# Mutating a minibinder against a Hyalangium XRE family regulator

The target is an XRE family transcriptional regulator from Hyalangium.

Target sequence: MSPALPRAKIATQLGTAARQARHHLRLTQAEVAEQTGIALEVYGRIERGVLLPSLQTFVALCRVLEADPRLLLGFLEASSLPVEERAPAEAPGVRRLTRMARELSEEEVRALLSVAKVLLARRGEGRTRP

Starting binder: MKAYAELSRRERRFFRGLAEALEGIAREQGLDAPFPSEAIVEAVYEADERGELLEDLIRQALEYARREQERRRRQ

This is the structural model for those sequences.
């Protein structure tokens, strides 16, 4: 008989860590699900700790959430990673923007992210100027 | 499909991190067996390539740790 799997604990830990990583990136659940290639309902279940994903989905989640698998499975705190294994040092403007965003409502942050996505998209279109 | 030897340093670091997380899960279950280096990392990568479930990978890791702990007690 195989050792008992602590499924509920692992699923809860993964869901909590995934939600935190998603909020750090200012992504909606729908955006994560789309980029991971799974249904929104499935991703929602993962975040709520009801479902453990397939290994391939878990790997994709780590990629989309820019998260170390140790972080998502609860064996590493973001602050305990070496600086080089965490996000690179932020430009001063980025750090300032982040600090300001913490004072905004979730709705206001989402609007700001929508503007940023438009700006990033226009940079790609700008390469083909008439 | 990439062979394990063809993985970039970043990709190997990812799967090494996953193997370390599996060791952590086993340790929480009282199975204090260190996971060896590249062989386990390669096995974890191959499980991903085969489309295995995360739950099954964890179960396999717990079983490996149990067998290793028993083997070490007999030494």
């Amino acid at each position: 008989m195989s050792p008992a799997l602590p499924r509920a604990k692992i699923a809860t830990q993964l869901g909590t860590a995934a939600r935190q990583a998603r909020h750090h990136l200012r992504l909606t659940q729908a955006e994560v699900a789309e980029q991971t290639g799974i249904a929104l309902e499935v991703y929602g279940r993962i975040e709520r700790g009801v479902l453990l994903p397939s290994l391939q989905t878990f790997v994709a989640l780590c990629r989309v959430l820019e998260a170390d698998p140790r972080l998502l499975l609860g064996f590493l705190e973001a602050s305990s990673l070496p600086v080089e294994e965490r996000a690179p040092a932020e430009a001063p403007g980025v750090r300032r923007l982040t600090r300001m965003a913490r004072e905004l409502s979730e709705e206001e942050v989402r609007a700001l992210l929508s503007v940023a996505k438009v700006l990033l998209a226009r940079r790609g279109e700008g390469r083909t100027r008439p | 499909m990439k062979a394990y030897a063809e993985l970039s340093r970043r990709e190997r670091r990812f799967f090494r991190g996953l193997a370390e997380a599996l060791e952590g899960i086993a340790r929480e279950q009282g199975l204090d067996a260190p996971f060896p280096s590249e062989a386990i990392v390669e096995a974890v990568y191959e499980a991903d390539e085969r489309g295995e479930l995360l739950e099954d990978l964890i179960r396999q890791a717990l079983e490996y740790a149990r067998r290793e702990q028993e083997r070490r007690r007999r030494q």

All structures and binding effects described here are inferred by computation, not observed in experiments.

## Gly17 to Arg and Glu49 to Leu

Together, these binder mutations are predicted to stabilize the complex. In the first helix, Gly17 only grazes the target's Asp68, Pro69 and Arg70. Arginine forms a salt bridge with Asp68 and packs against the other two, despite sharing the charge of Arg70. Position 49, in the second helix, remains at the margin of target Gln56. The new contacts suggest that arginine contributes, though it is not tested alone. This variant becomes the working design.

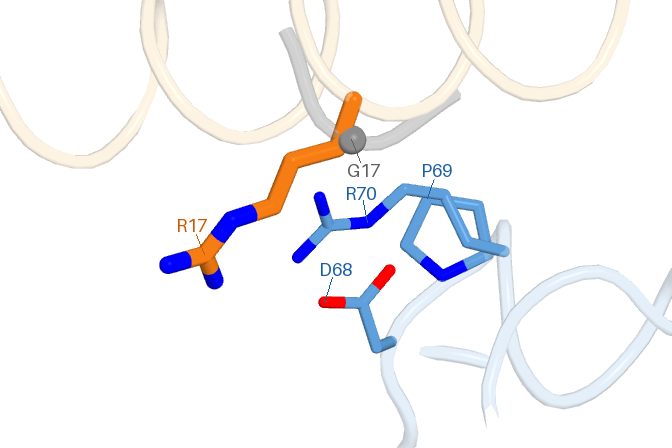
Gly17 to Arg beside target Asp68, Pro69 and Arg70, with the old side chain in gray, the new in orange and target residues in blue. Here and below, any dashes link polar atoms that lie close in one sampled model; the discussion ignores those that don't recur across predictions.

## Glu28 to Arg and Leu49 to Glu

Computed binding goes down, and the pair is dropped. Arg28, in the first helix, still rests on target Phe75, but it cannot keep the salt bridge that glutamate makes with target Lys9. That loss is a plausible cause, although the variant also undoes the earlier mutation at position 49.

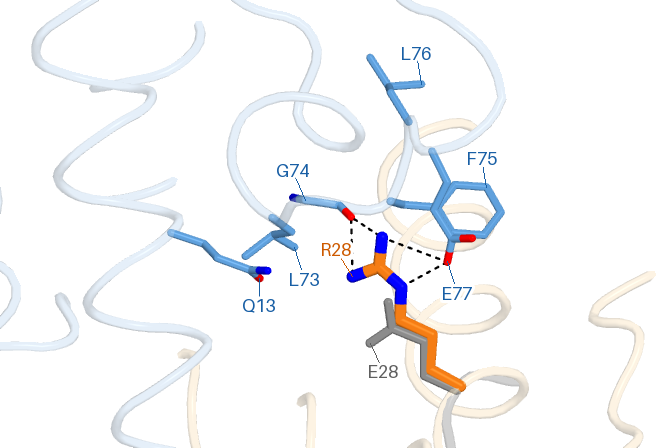
Glu28 to Arg near target Gln13, Leu73 and Phe75, with the old binder laid onto the new pose.

## Arg17 to Leu, Glu55 to Ile and Leu57 to Phe

This variant is expected to be a much weaker binder and is discarded. Leu17 loses the salt bridge to target Asp68, and Ile55, in the third helix, loses the one to target Arg7 while adding contact with Leu52. Phe57 meets target Leu55, as leucine does.

Elsewhere, binder Ala21, Ile25 and Glu28 part from target Leu73, Ile10 and Lys9, respectively. Hydrophobic packing seems a poor substitute for polar partners beside these target charges.

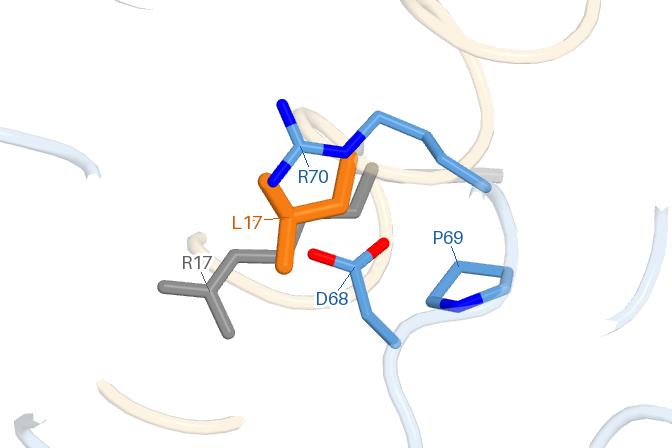
Arg17 to Leu beside target Asp68, Pro69 and Arg70, with the old binder laid onto the new pose.

## Ala21 to Val and Arg59 to Lys

The pair is predicted to destabilize the complex and is not kept. Val21 adds target Phe75 to alanine's contacts with Arg70 and Leu73, and Lys59, in the third helix, settles against target Leu5. However, binder Leu18 loses target Pro69. The branched valine may prop the first helix away from the surface.

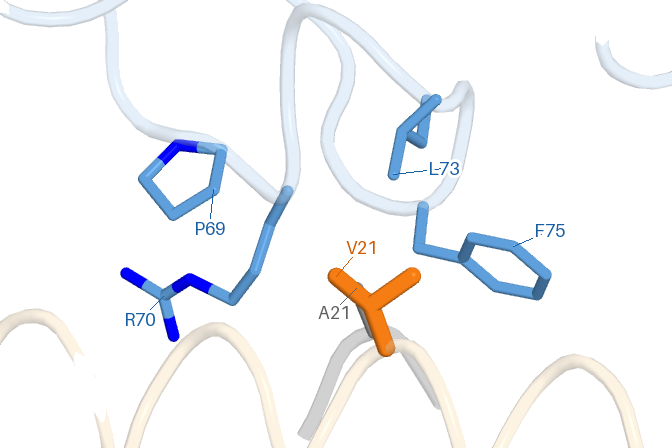
Ala21 to Val among target Pro69, Arg70, Leu73 and Phe75.

## Asp48 to Glu and Leu54 to Ile

Computed binding falls, so the working design stands. Glu48, in the second helix, keeps its backbone hydrogen bond to target Gln56 and extends its packing to Gln56 and Val59. Ile54, at the start of the third helix, retains target Pro53 and Phe58 but trades Leu55 for Leu52 and Leu73. Branching near the backbone may suit this site poorly, though either mutation could be responsible.

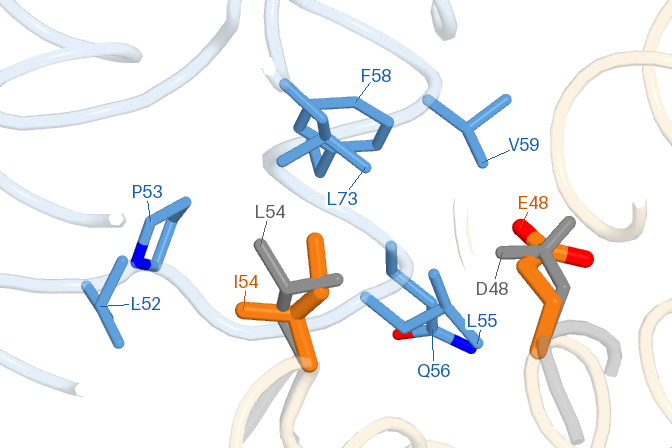
Leu54 to Ile and Asp48 to Glu near target Pro53, Leu55, Gln56, Phe58 and Val59.

## Phe15 to Tyr, Leu31 to Phe and Asp48 to Tyr

The resulting variant is expected to be a stronger binder and becomes the working design. Tyr48 keeps the backbone hydrogen bond to target Gln56 and spreads its packing from Leu55 to Gln56 and Val59. In the loop after the first helix, Phe31 reaches target Pro3, whereas leucine has no lasting contact. Tyr15, like phenylalanine, only brushes target Val59.

Aromatic rings offer broad faces to nonpolar surfaces, which may explain the gain, but no mutation can be credited individually.

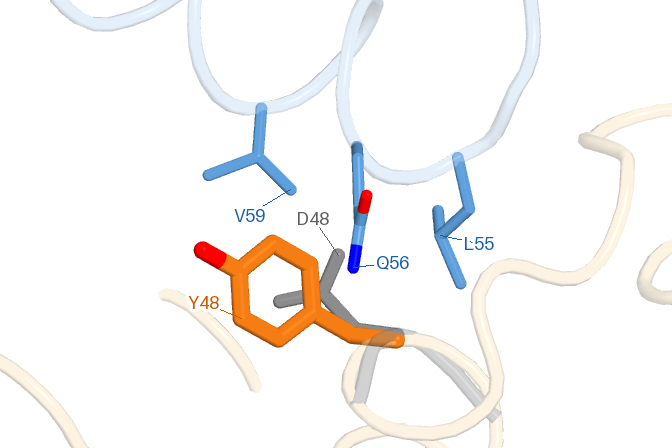
Asp48 to Tyr against target Leu55, Gln56 and Val59.

## Arg12 to Lys, Val44 to Ala and Arg66 to Gln

Computed binding is essentially unchanged, and the mutations are not adopted. Position 12 stays clear of the target, and position 44 only skims target Leu55. In the third helix, Gln66 gives up most of arginine's contact with target Pro3, while binder Glu63 gains contact there, perhaps compensating.

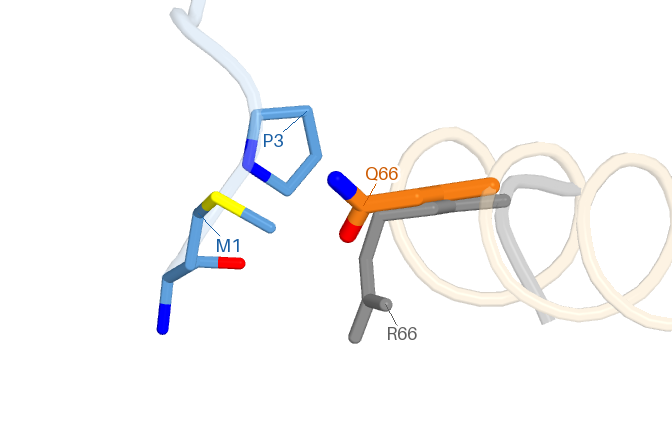
Arg66 to Gln near target Met1 and Pro3.

## Phe14 to Tyr, Glu52 to Lys and Leu53 to Tyr

These mutations are predicted to destabilize the complex and are set aside. Phe14, in the first helix, lies against target Val59, Cys62 and Pro69. Tyrosine keeps Pro69 but exchanges the others for Arg63, possibly because its hydroxyl is unwelcome on that nonpolar patch. In the loop before the third helix, Lys52 preserves the backbone hydrogen bond to target Leu55, and Tyr53 adds contact with target Pro53.

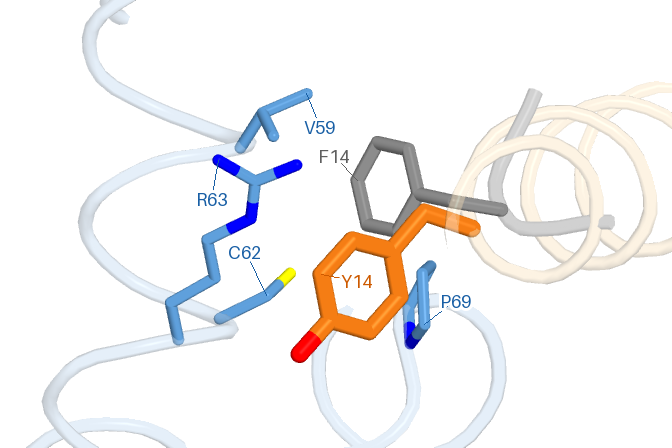
Phe14 to Tyr near target Val59, Cys62, Arg63 and Pro69.

## Ala43 to Gly, Leu53 to Gln and Arg66 to Gln

The predicted stability of the complex holds steady, as does the working design. Position 43 lies away from the interface, Gln53 rests on target Ser54 as leucine does, and both Gln66 and binder Glu63 touch target Pro3. Position 53 apparently need not be hydrophobic.

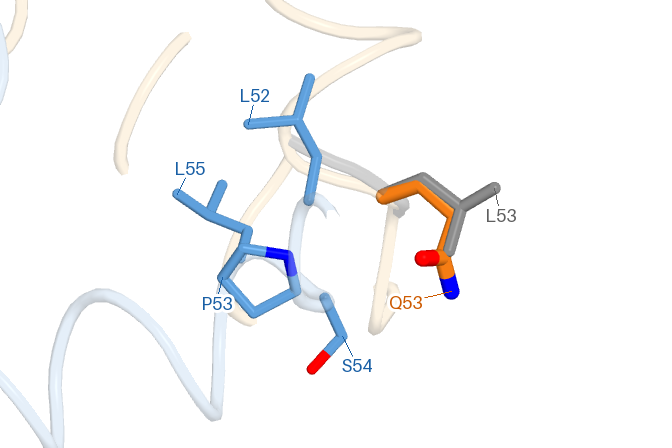
Leu53 to Gln beside target Leu52, Pro53, Ser54 and Leu55.

## Glu52 to Met and Arg72 to Ala

This variant is expected to bind about equally well and is not carried forward. Met52 keeps the hydrogen bond to target Leu55, which joins backbone to backbone and so needs no glutamate side chain. Position 72, late in the third helix, has no stable target contact in either form.

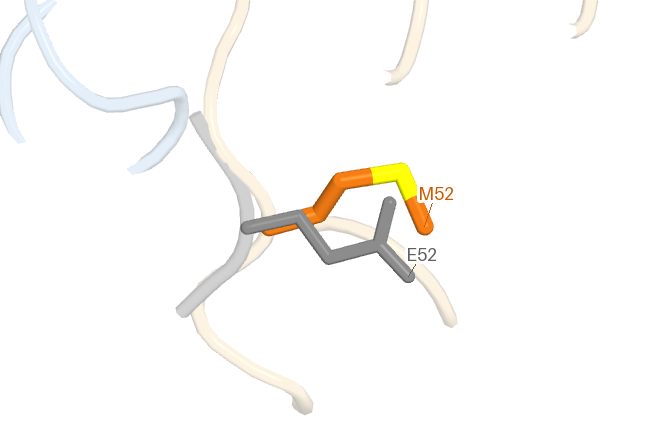
Glu52 to Met, with no target residue close enough to be drawn.

## Gln29 to Glu and Leu53 to Phe

Computed binding stays level, and neither mutation is retained. At the end of the first helix, Glu29 keeps target Pro6 and gains a salt bridge with Lys9, which already pairs with binder Glu28. Phe53 touches target Pro53 as well as Ser54. The contacts do not explain why these additions bring no predicted gain.

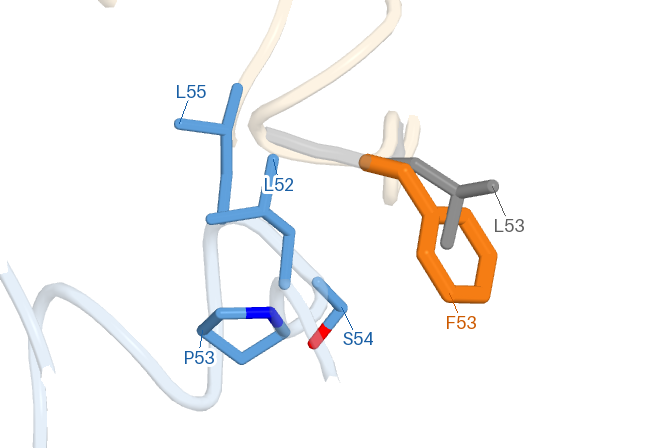
Leu53 to Phe beside target Leu52, Pro53, Ser54 and Leu55.

## Phe14 to Trp, Gln29 to Arg and Phe31 to Arg

The combination is predicted to destabilize the complex severely and is abandoned. Trp14 keeps phenylalanine's partners, but Arg29 leaves target Pro6, and Arg31 leaves target Pro3 to hydrogen bond with Ser80. Binder Ile25 and Glu28 both lose target Phe75, and the salt bridge from Glu28 to target Lys9 breaks.

Repulsion between the new arginines and Lys9 may dislodge this end of the helix, although the bulkier tryptophan could also shift it.

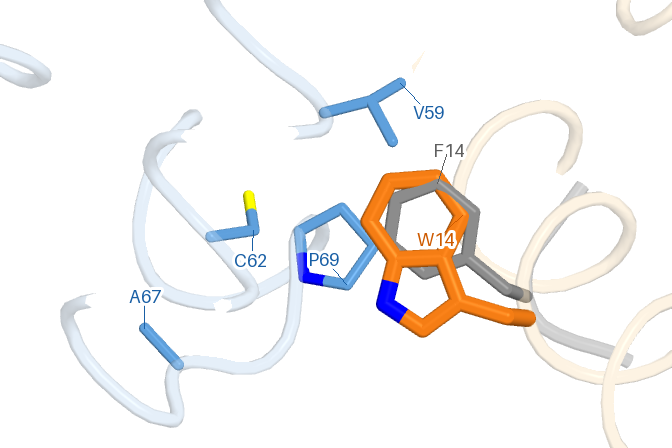
Phe14 to Trp against target Val59, Cys62, Ala67 and Pro69.

## Arg17 to Tyr, Glu20 to Gln and Ile58 to Leu

Little changes in computed binding, so the working design remains. Tyr17 gives up the salt bridge but packs on target Asp68 and hydrogen bonds to Glu85. Nearby, Gln20 replaces a salt bridge to target Arg70 with a hydrogen bond. Leu58, in the third helix, keeps target Leu5 and Ile10. Neutral polar groups appear able to stand in for charges here.

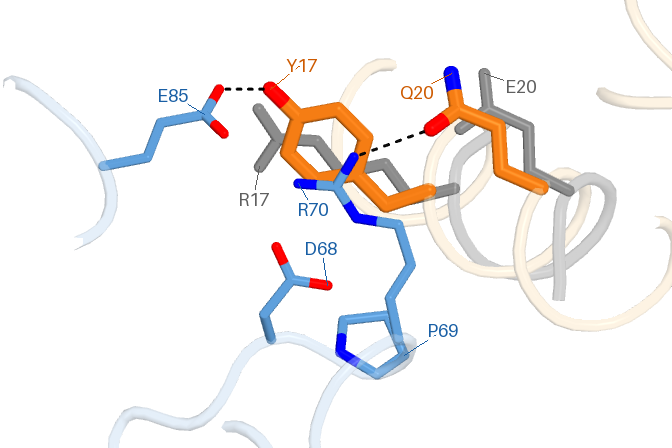
Arg17 to Tyr and Glu20 to Gln near target Asp68, Pro69, Arg70 and Glu85.

## Arg17 to Ser, Phe31 to Leu and Ala33 to Val

This variant is expected to be a comparable binder and is not adopted. Ser17 hydrogen bonds to target Asp68, again suggesting that a polar group suffices. Leu31 loses target Pro3, and position 33, in the same loop, stays off the target. The ring at position 31 is thus dispensable in this combination.

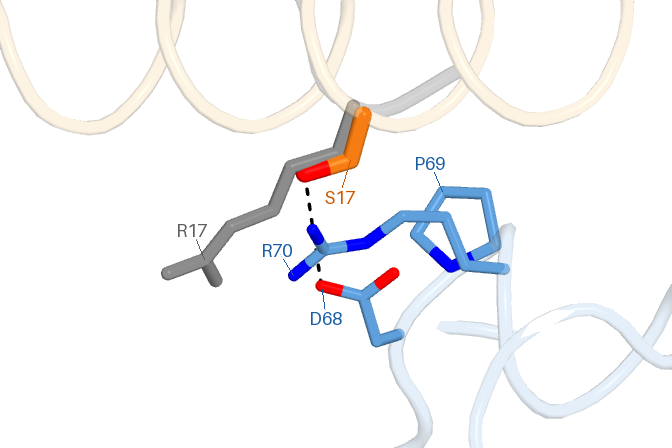
Arg17 to Ser beside target Asp68, Pro69 and Arg70.

## Leu53 to Ile, Glu55 to Asp and Leu57 to Arg

Computed binding drops sharply, and the mutations are discarded. Ile53 only grazes target Ser54. The shorter Asp55 keeps the salt bridge to target Arg7 but swaps Leu5 for Leu52, while Arg57 puts a charged side chain against hydrophobic target Leu55. Binder Ile58 also loses target Leu5, and binder Phe31 and Leu62 lose target Pro3, suggesting a looser hold on the target's N-terminal segment.

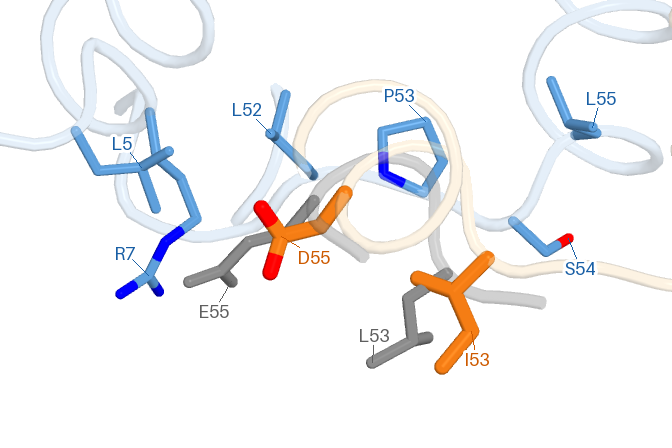
Glu55 to Asp and Leu53 to Ile near target Leu5, Arg7, Leu52 and Ser54.

## Leu18 to Gln, Leu53 to Gly and Leu62 to Tyr

A far weaker binder is expected, and it is not kept. Its position on the target is too uncertain to assign contacts. In the working design, Leu18 meets target Pro69, Leu53 meets Ser54, and Leu62 meets Pro3 and Leu5. Added polarity, loop flexibility or bulk could each disturb this fit.

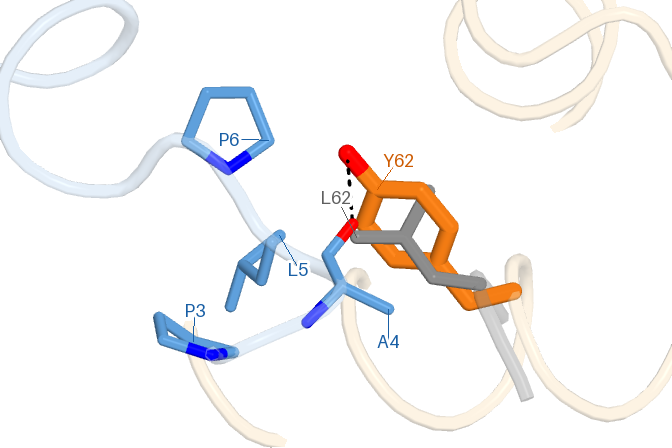
Leu62 to Tyr near target Pro3, Ala4, Leu5 and Pro6.

## Tyr48 to Ser, Glu52 to Gln and Ile58 to Phe

The set is predicted to destabilize the complex greatly, leaving the working design in place. Ser48 and Gln52 retain their backbone hydrogen bonds, but serine no longer packs against target Gln56 and Val59. Phe58 adds target Leu73 to Leu5 and Ile10, while binder Arg66 loses target Pro3. Crowding by the ring may compound the reduced coverage at position 48.

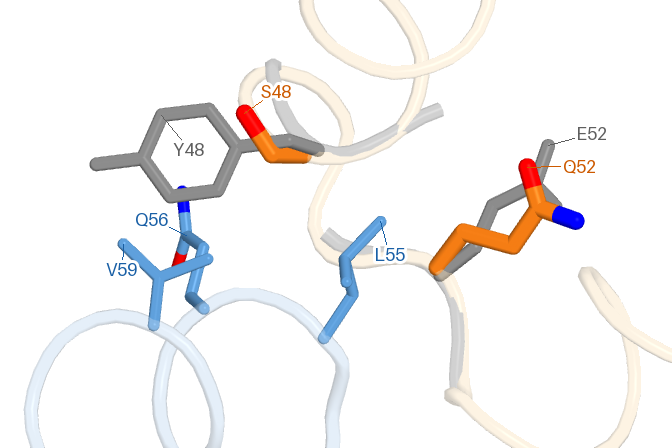
Tyr48 to Ser and Glu52 to Gln near target Leu55, Gln56 and Val59.

## Tyr48 to Asn and Leu49 to Val

Computed binding is about the same, and the pair is not retained. Asn48 loses target Val59 but keeps Leu55 and Gln56, adding a hydrogen bond to the Gln56 backbone that may offset the lost packing. Val49 stays peripheral to target Gln56.

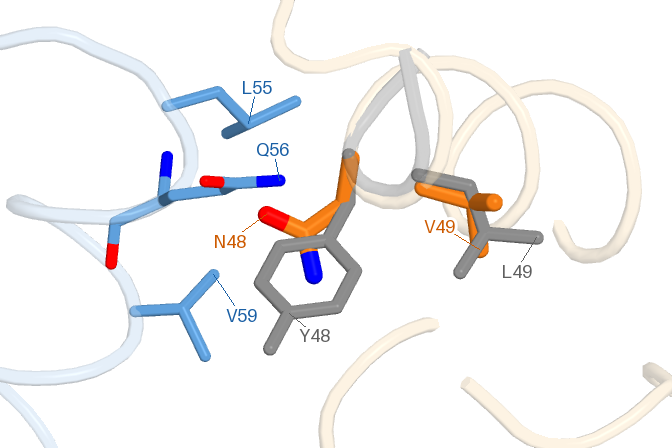
Tyr48 to Asn and Leu49 to Val near target Leu55, Gln56 and Val59.

## Ala21 to Lys and Glu52 to Arg

This variant is expected to be a much weaker binder and is dropped. No reliable arrangement of the complex emerges. Ala21 sits against target Arg70 and Leu73, where lysine would plausibly cause both crowding and charge repulsion. Arg52 could also contribute, although that position binds through its backbone in the working design.

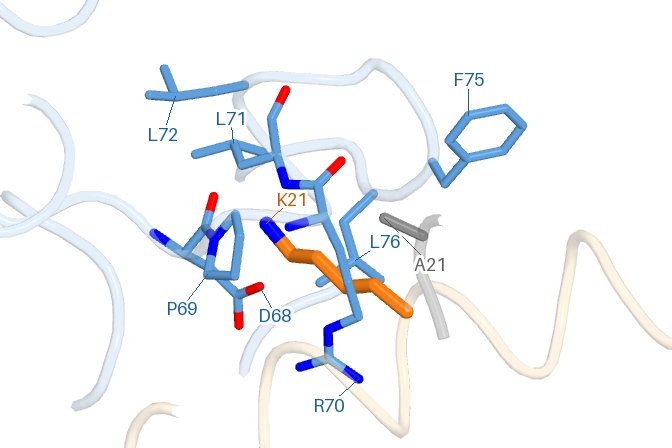
Ala21 to Lys near target Asp68, Pro69, Arg70 and Phe75, with the variant laid onto the earlier design's pose.

## What the target wants from a binder

The best design carries Phe15 to Tyr, Gly17 to Arg, Leu31 to Phe, Asp48 to Tyr and Glu49 to Leu. It is predicted to bind more strongly than the starting binder, with a confidently modelled interface.

Final binder: MKAYAELSRRERRFYRRLAEALEGIAREQGFDAPFPSEAIVEAVYEAYLRGELLEDLIRQALEYARREQERRRRQ

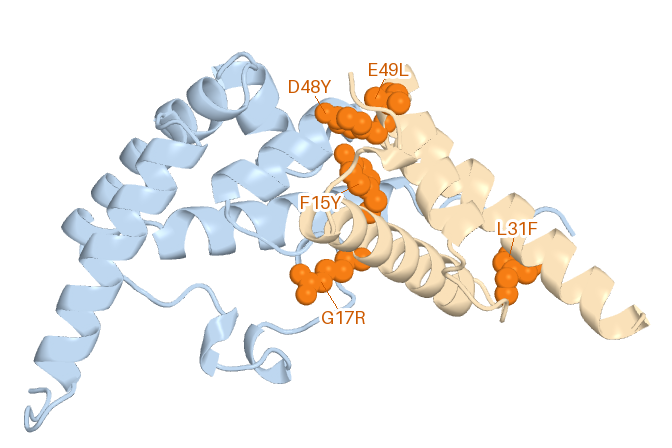
The final complex, with the target in pale blue, the binder in pale orange and side chains that differ from the start as orange spheres.

Because mutations are tested in groups, preferences at single positions remain inferences. Along the binder's first helix, the predictions favor Phe14 on target Val59, Cys62 and Pro69, nonpolar Leu18 and Ile25, and a small Ala21 against target Arg70 and Leu73. They also favor polar partners for the target's charges: Arg, Tyr or Ser at position 17 by Asp68, Glu or Gln at position 20 by Arg70, and Glu28 by Lys9.

At binder position 48, Tyr or Asn suits target Leu55 and Gln56, while the backbones of binder residues 52 and 54 hydrogen bond to the target's. In the third helix, the predictions favor aliphatic side chains at 54, 57, 58 and 62, covering target Leu55, Phe58, Ile10, Leu5 and Pro3, with Glu55 reaching target Arg7. Binder position 53 accepts Leu, Gln or Phe.

The predictions disfavor variants that enlarge binder positions 14, 21, 58 or 62, bring positive charge near target Lys9, put a charge at position 57, or leave target Asp68 and Arg7 facing purely hydrophobic side chains.